The target is a DUF2283 domain-containing protein from Corynebacterium.

Target sequence: MNFEYDPEADAAYLTLTQSGVLPEQQISAITTEGMEGEIEIDVDENGKVIGIEFVNASLILPSDFLKKSNRIS

Starting binder, a nanobody numbered sequentially along its chain: EVQLVESGGGLVQPGRSLTLSCAASGFGSGFLSVGWYRQAPGKQRELVAAIARSETNYADSVKGRFTISRDNAKNSIYLQMNSLRPEDTALYYCAIGRFGRTISTNEESYYYWGQGTQVTVSS

The predicted pose of the binder on its target:
Amino acid sequence: MNFEYDPEADAAYLTLTQSGVLPEQQISAITTEGMEGEIEIDVDENGKVIGIEFVNASLILPSDFLKKSNRIS
Amino acid sequence: EVQLVESGGGLVQPGRSLTLSCAASGFGSGFLSVGWYRQAPGKQRELVAAIARSETNYADSVKGRFTISRDNAKNSIYLQMNSLRPEDTALYYCAIGRFGRTISTNEESYYYWGQGTQVTVSS
């Protein structure tokens, strides 16, 4: 399980599987009032969640959590 | 099983056009961001254009001349290069970004790469 944050793009990604598995479906635009970003959930051909993208990550994730995450430089 | 194969490179005169293709297999490219990078000898690899689900991004040096597009039915990504200049000479790569919704200009966010196609612009 790997969580990575790209501060240039302000996006984060939680990888739930080994590298090399790519999505066949996606649940997109997951957001609610007061949330200044969105979540995308990547799903493989077998219906398994393989990753989660956080869009505008600094605005929707706790700052303490992001400070501790692996950064994409 | 995941593969990216670039094609369409070649030798052309300045002012001419080329279309690069990136054929993807083993995944649905419509859910992912895809970038075209280029590297000239002795230079750092640079992002030329990127496409995500709802947006595109271009390097300043190619804006107005290059267009990235996607054909999800063919699982392919294209780079139309018009008004080519000698400084566009490089090995061009397509690459899959970690984020599907977000375009990143950080090369480390791209983790599947093709082998590249050579574009040479000279008289």
């Amino acid at each position: 399980m790997n969580f990575e944050y790209d501060p240039e793009a302000d996006a984060a990604y939680l990888t739930l599987t080994q590298s090399g598995v790519l999505p066949e479906q996606q649940i997109s635009a997951i957001t609610t009032e007061g949330m200044e970003g969105e979540i995308e959930i990547d799903v493989d051909e077998n219906g398994k969640v393989i990753g989660i993208e956080f869009v505008n990550a600094s605005l929707i994730l706790p700052s303490d959590f992001l400070k501790k995450s692996n950064r994409i430089s | 099983e995941v593969q990216l194969v670039e094609s369409g490179g070649g030798l052309v005169q300045p002012g001419r056009s080329l279309t690069l293709s990136c054929a993807a297999s083993g995944f649905g490219s419509g859910f992912l961001s895809v970038g075209w990078y280029r590297q000239a000898p002795g230079k750092q690899r640079e992002l030329v254009a990127a496409i995500a689900r709802s947006e595109t991004n271009y390097a300043d040096s190619v804006k107005g001349r290059f267009t990235i597009s996607r054909d999800n039915a063919k699982n392919s990504i294209y780079l139309q290069m018009n008004s080519l200049r000698p400084e566009d000479t490089a090995l061009y790569y397509c690459a899959i970004g970690r984020f599907g919704r977000t375009i990143s200009t950080n090369e480390e966010s791209y983790y599947y790469w093709g082998q590249g196609t050579q574009v040479t612009v000279s008289s």

The structures and binding effects described here, however plausible, are computed predictions rather than measurements.

Q: Is the pair of binder mutations R53L and F99Q harmful or helpful?

A: Harmful, according to the prediction. In the parent sequence, meaning the best design so far, Arg53 in CDR2 hydrogen-bonds to target Gln26 and Ser28 and forms a salt bridge with Glu40. Phe99 in CDR3 rests against target Asp6, Ala11, Ala12, Tyr13 and Glu53. The variant gives up both a charge and an aromatic ring and cannot be placed reliably on the target. Either loss could be responsible.

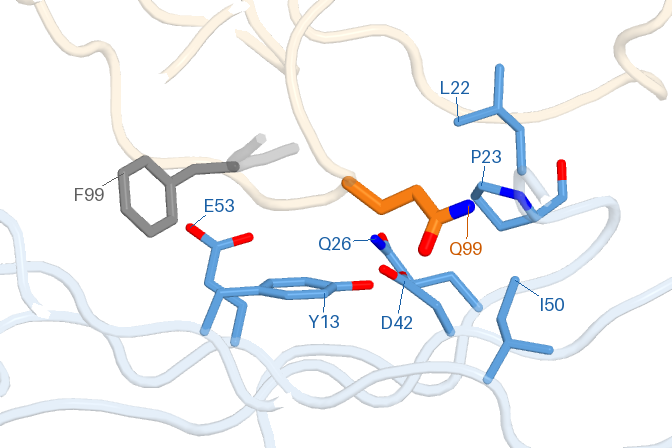
F99Q overlaid on the parent's pose, with the old side chain gray, the new one orange and target residues, including Tyr13 and Glu53, blue. These views use one predicted model apiece and draw its polar contacts as dashes; the discussion ignores those that don't recur across predictions.

Q: Any binding penalty from R98H?

A: None is predicted, and no bonus either. Histidine in this CDR3 position keeps arginine's contact with target Tyr13 but loses its salt bridge to Glu4. Binder Tyr111 leaves target Leu22 to hydrogen-bond with Glu4, and binder Arg53 gains a salt bridge to target Glu38, which may compensate.

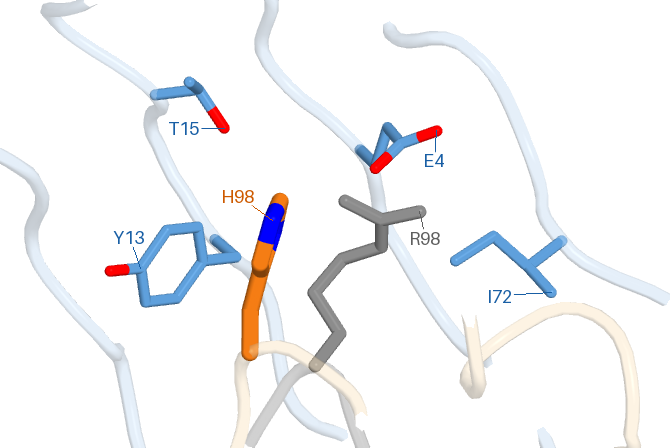
R98H with target Glu4, Tyr13, Thr15 and Ile72.

Q: Y112F would impair recognition of the target. True or false?

A: False; predicted recognition stays steady. Tyr112 in CDR3 touches target Gly20 and Leu22 and hydrogen-bonds to the Gly20 backbone. Phenylalanine lacks the hydroxyl and makes no lasting contact, so these interactions seem to contribute little here.

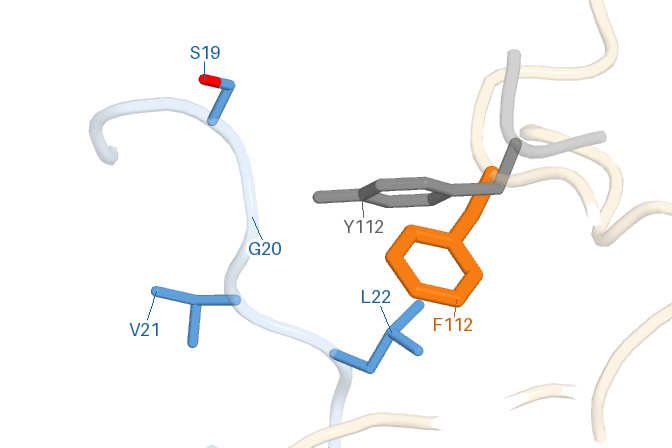
Y112F beside target Ser19 through Leu22.

Q: Could you say whether F31Y with R98E is favourable for binding?

A: It is strongly unfavourable in the prediction, and no dependable pose emerges. In the parent sequence, Phe31 in CDR1 lies along target Glu24, Gln25 and Gln26, while binder Arg98 pairs with target Glu4. Glutamate at 98 would put like charges together, a plausible cause, though the added hydroxyl at 31 may also matter.

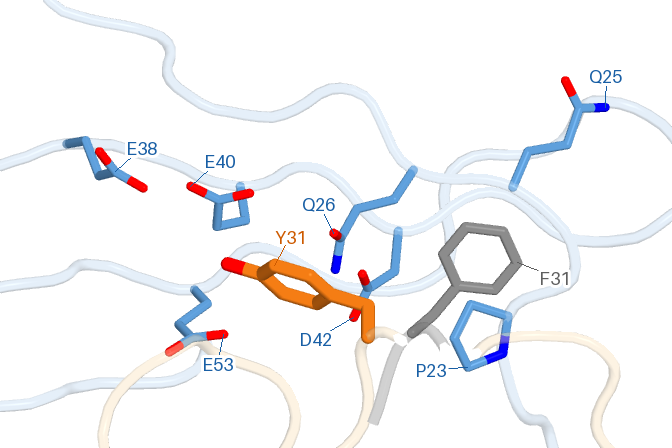
F31Y overlaid on the parent's pose, with target residues including Pro23, Gln25 and Gln26.

Q: Does the variant with F27I and R98M bind more tightly or more loosely than the parent sequence?

A: More tightly, as modelled, and it becomes the parent sequence. Ile27 in CDR1 keeps phenylalanine's contact with target Leu22. Met98 exchanges the salt bridge for packing against target Glu4, Tyr13 and Ile72, which may suit its flexible, nonpolar chain. Binder Ser29 gains hydrogen bonds to target Glu24 as binder Phe31 loses its packing. Neither mutation can take sole credit.

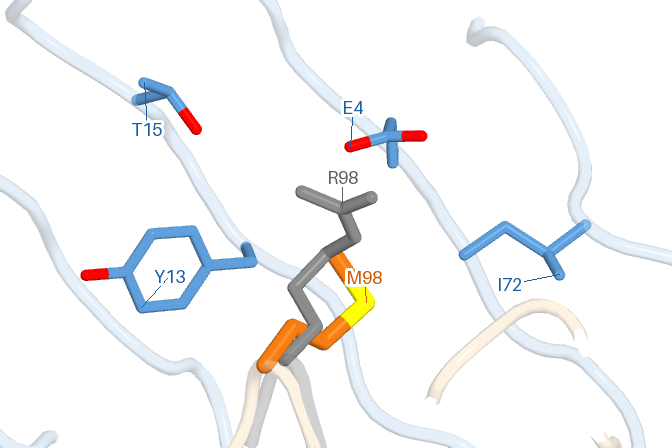
R98M with target Glu4, Tyr13, Thr15 and Ile72.

Q: Are G30N and R53H together harmful or helpful?

A: Very harmful, by prediction. Gly30 in CDR1 makes a backbone hydrogen bond with target Pro23, and binder Arg53 engages target Gln26 and Glu40. Neither replacement holds a steady contact, and binder Ser29 loses its bonds to target Glu24. Glycine may permit a loop shape that other residues resist, although the two mutations are not separated.

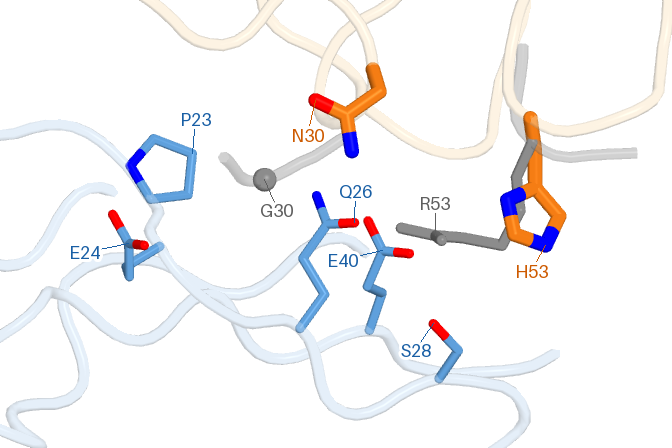
G30N and R53H with target Pro23, Glu24, Gln26, Ser28 and Glu40.

Q: Any binding penalty from I27V with M98G?

A: Yes, a large predicted penalty, with no trustworthy pose. Valine shortens the side chain that meets target Leu22, while glycine removes the one lying against target Glu4, Tyr13 and Ile72. Lost packing or a floppier CDR3 could account for the result.

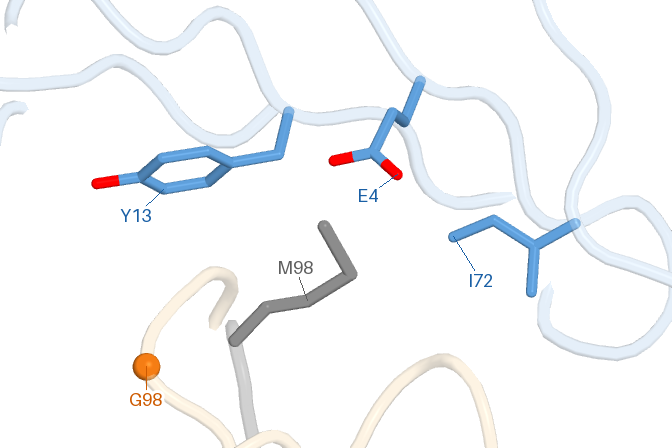
M98G overlaid on the parent's pose, with target Glu4, Tyr13 and Ile72.

Q: F31M with R101Y would impair recognition. True or false?

A: True, predicted recognition is impaired. Met31 preserves a backbone hydrogen bond to target Gln26. In CDR3, Tyr101 keeps arginine's backbone bond to target Glu53 and lies against Glu38, Glu40 and Val55, but cannot form the salt bridge to Glu38. Losing a positive charge at this acidic patch is a likely, though unisolated, cause.

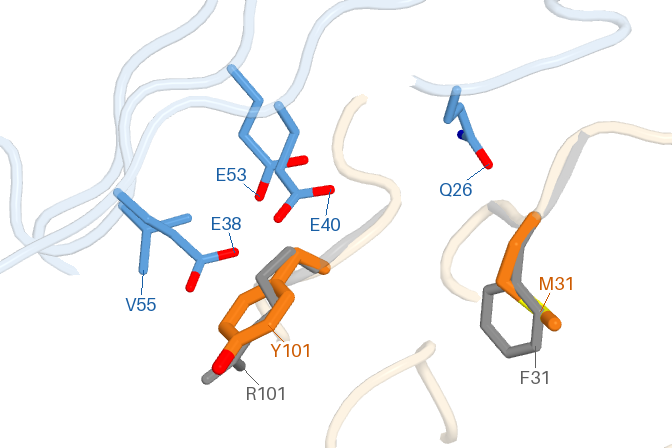
F31M and R101Y with target Gln26, Glu38, Glu40, Glu53 and Val55.

Q: Is G30L with R101V a favourable change for binding?

A: No, it is computed to be highly unfavourable. Leu30 loses glycine's backbone bond to target Pro23, and binder Ser29 again lets go of target Glu24, although binder Phe31 regains some packing. Val101 still contacts target Val55 and Glu53 but forfeits the Glu38 salt bridge. Both loop shape and charge may be involved.

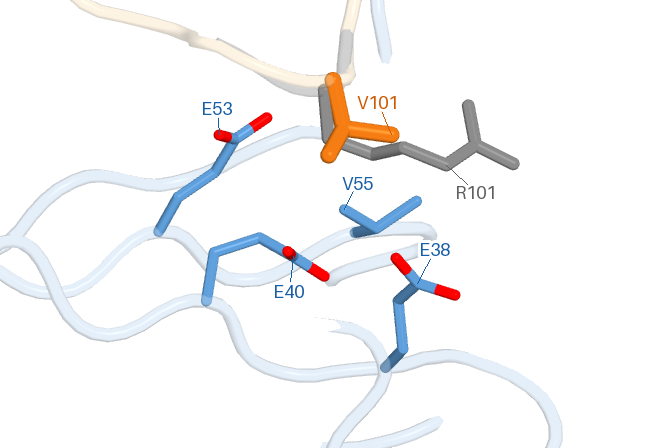
R101V with target Glu38, Glu40, Glu53 and Val55.

Q: With F99Q and Y111Q, is binding tighter or looser than for the parent sequence?

A: Far looser, as predicted, and the binder's placement is uncertain. In the parent sequence, Phe99 covers the target surface around Ala11, Ala12 and Tyr13, and binder Tyr111 hydrogen-bonds to target Glu4. Glutamine can form hydrogen bonds, but probably cannot replace a broad aromatic face.

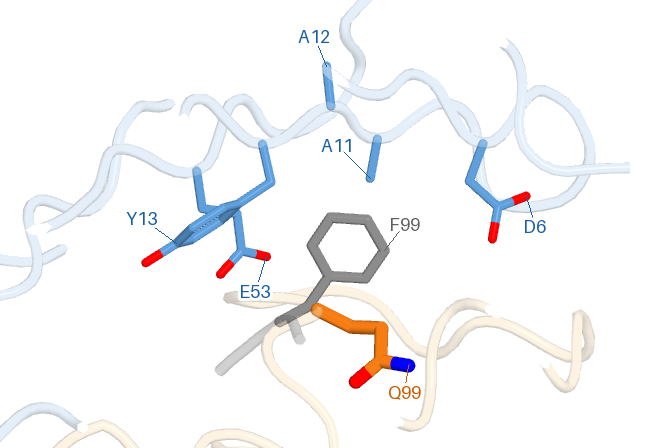
F99Q overlaid on the parent's pose, with target Asp6, Ala11, Ala12, Tyr13 and Glu53.

Q: Is F99M with T105R harmful or helpful?

A: Markedly harmful in the prediction, leaving no reliable pose. Methionine is hydrophobic but lacks the flat ring that Phe99 sets against the target's strands. Thr105 in CDR3 hydrogen-bonds to target Glu8; arginine would complement that charge but may be too long. Either mutation could be at fault.

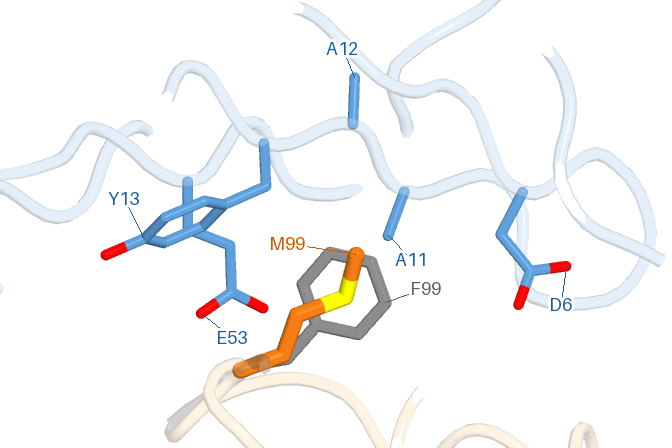
F99M with target Asp6, Ala11, Ala12, Tyr13 and Glu53.

Q: Any binding penalty from M98V?

A: Yes, a penalty is predicted. Met98 reaches target Glu4, Tyr13 and Ile72, whereas the short, branched valine touches only Tyr13. Both are nonpolar, so this single mutation suggests that reach matters here.

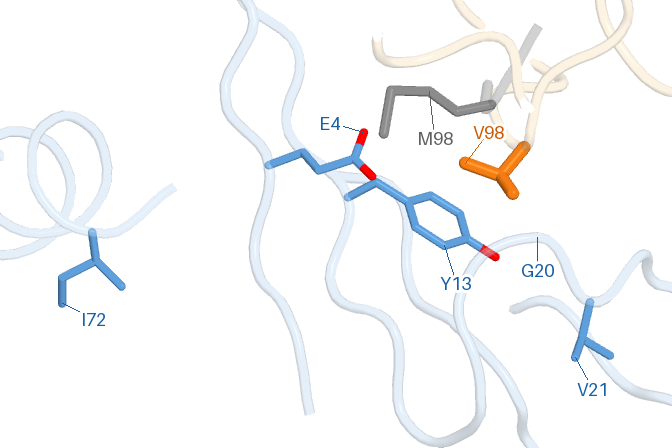
M98V with target residues including Glu4, Tyr13 and Ile72.

Q: L32R would impair recognition. True or false?

A: False; predicted recognition improves, and L32R joins the parent sequence. Arginine in this CDR1 position retains leucine's packing against target Leu22 and Pro23. It adds a salt bridge to target Asp42 and hydrogen bonds to Tyr13 and the Val21 backbone. Binder Tyr111 and Tyr112 gain contact with target Gly20, while binder Met98 loses some packing. A polar group seems welcome at 32.

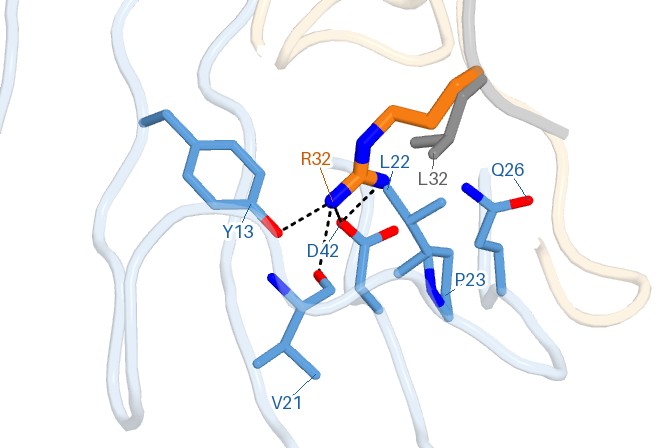
L32R with target Tyr13, Val21, Leu22, Pro23, Gln26 and Asp42.

Q: Could you say whether S29L with F99Y favours binding?

A: It is predicted to be very unfavourable, with no convincing pose. Leucine lacks the hydroxyl through which Ser29 bonds to target Glu24. Tyrosine adds a hydroxyl to a ring already close to target Asp6, Ala11 and Glu53, where there may be little room. The two effects cannot be told apart.

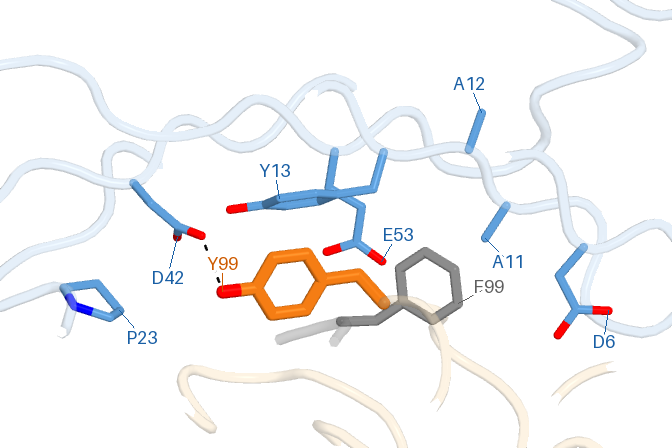
F99Y with target residues including Asp6, Ala11, Tyr13 and Glu53.

Q: Does the R32N variant bind more tightly or more loosely than the parent sequence?

A: Neither; it is expected to bind about as well, and Arg32 stays. Asparagine touches only target Pro23, giving up the Asp42 salt bridge and both hydrogen bonds, while binder Met98 regains target Tyr13. Arginine's extra bonds therefore do not readily explain its advantage over leucine.

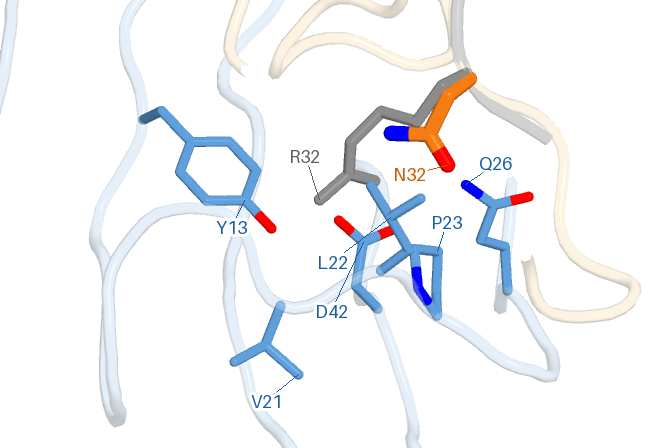
R32N with target residues including Leu22, Pro23 and Asp42.

Q: Is F99M with I103D harmful or helpful?

A: Severely harmful, as computed, and the complex cannot be modelled with confidence. The Phe99 ring is removed again. Ile103 in CDR3 only grazes target Ala9, but aspartate would bring a negative charge toward the acidic stretch bearing target Asp6 and Glu8, so it may share the blame.

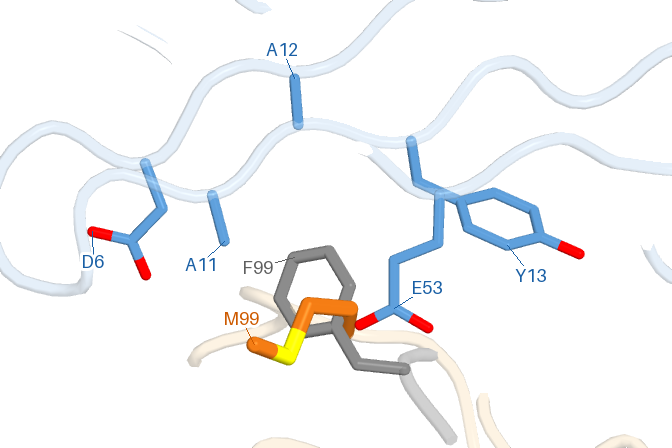
F99M with target Asp6, Ala11, Ala12, Tyr13 and Glu53.

Q: Any binding penalty from N106T with Y111W?

A: None; the prediction is a bonus, and both CDR3 mutations enter the parent sequence. Tyr111 touches only target Gly20, whereas tryptophan spans Tyr13, Gly20 and Leu22. Thr106 trades asparagine's hydrogen bond to the target Ile72 backbone for contact with Ser73, and binder Arg32 loses its bonds to target Tyr13 and Val21. The larger ring is an appealing explanation, but it is not tested alone.

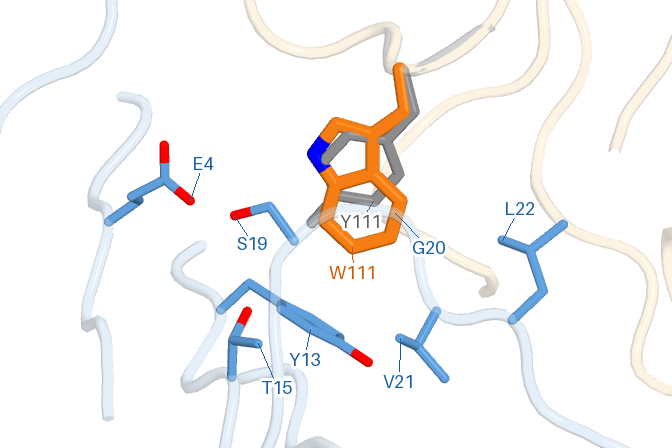
Y111W with target residues including Tyr13, Gly20 and Leu22.

Q: R53Y with R101K would impair recognition. True or false?

A: False; predicted recognition holds steady, and the parent sequence is kept. Tyr53 loses arginine's bonds to target Gln26 and Glu40. Lys101, however, forms salt bridges with both target Glu38 and Glu40 and keeps the backbone bond to Glu53. It may cover for the missing charge, or Arg53 may simply be dispensable.

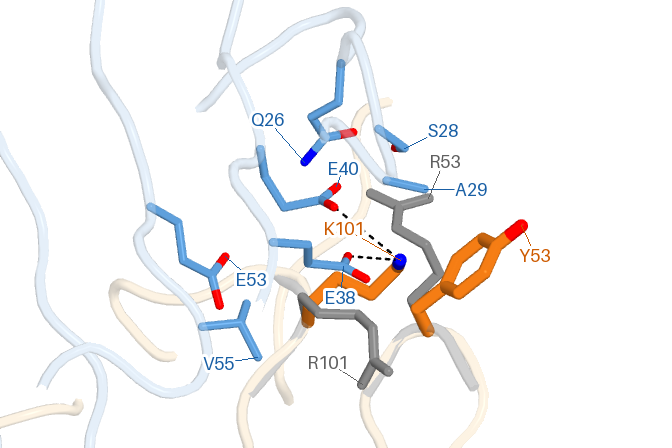
R53Y and R101K with target residues including Gln26, Glu38, Glu40 and Glu53.

Q: Is R32H a favourable change for binding?

A: It is neutral in the prediction and is not carried forward. Histidine only brushes target Leu22 and loses arginine's contacts with Pro23 and Asp42, while binder Ile96 gains contact with target Leu22. Again the salt bridge appears optional.

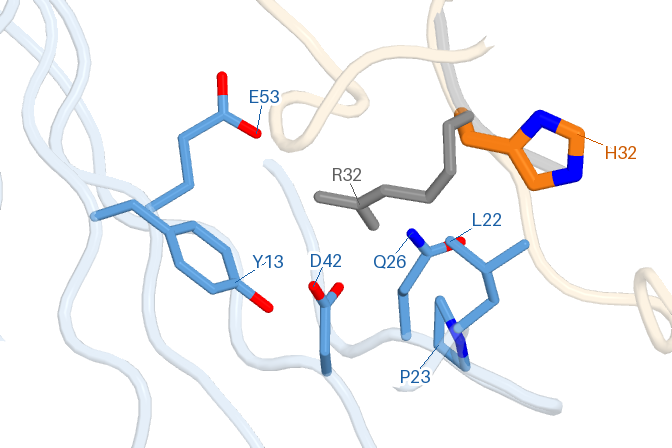
R32H with target residues including Leu22, Pro23 and Asp42.

The best design overall carries F27I, L32R, R98M, N106T and Y111W. It is predicted to bind far better than the starting nanobody, through a confidently modelled interface.

Final sequence: EVQLVESGGGLVQPGRSLTLSCAASGIGSGFRSVGWYRQAPGKQRELVAAIARSETNYADSVKGRFTISRDNAKNSIYLQMNSLRPEDTALYYCAIGMFGRTISTTEESYWYWGQGTQVTVSS

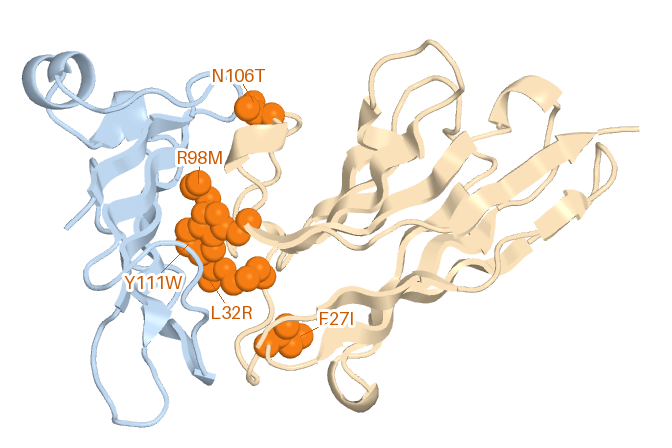
The final complex, with the target pale blue, the binder pale orange and side chains that differ from the start as orange spheres.

The predictions favour a binder whose CDR3 packs broadly around target Tyr13. That means phenylalanine at 99, a long side chain such as methionine at 98, and tryptophan at 111, tested together with Thr106. Every variant that replaces Phe99 fares worse, although each carries a second mutation. They also favour arginine or lysine at 101, facing target Glu38 and Glu40. The binder backbone from 100 to 102 bonds to target Glu53, and the binder's small polar Ser104, Thr105 and Ser109 meet the target's Asp6 and Glu8 region.

In CDR1, the preferred arrangement has Ile27 against target Leu22, with binder Ser29 and Gly30 bonding along target Pro23 and Glu24. Binder position 32 seems to prefer a polar residue, with arginine, asparagine and histidine doing about equally well. The changes to avoid, mostly on the evidence of paired mutations, are replacing Phe99 or Gly30, removing the positive charge at 101, and putting a short or acidic residue at 98.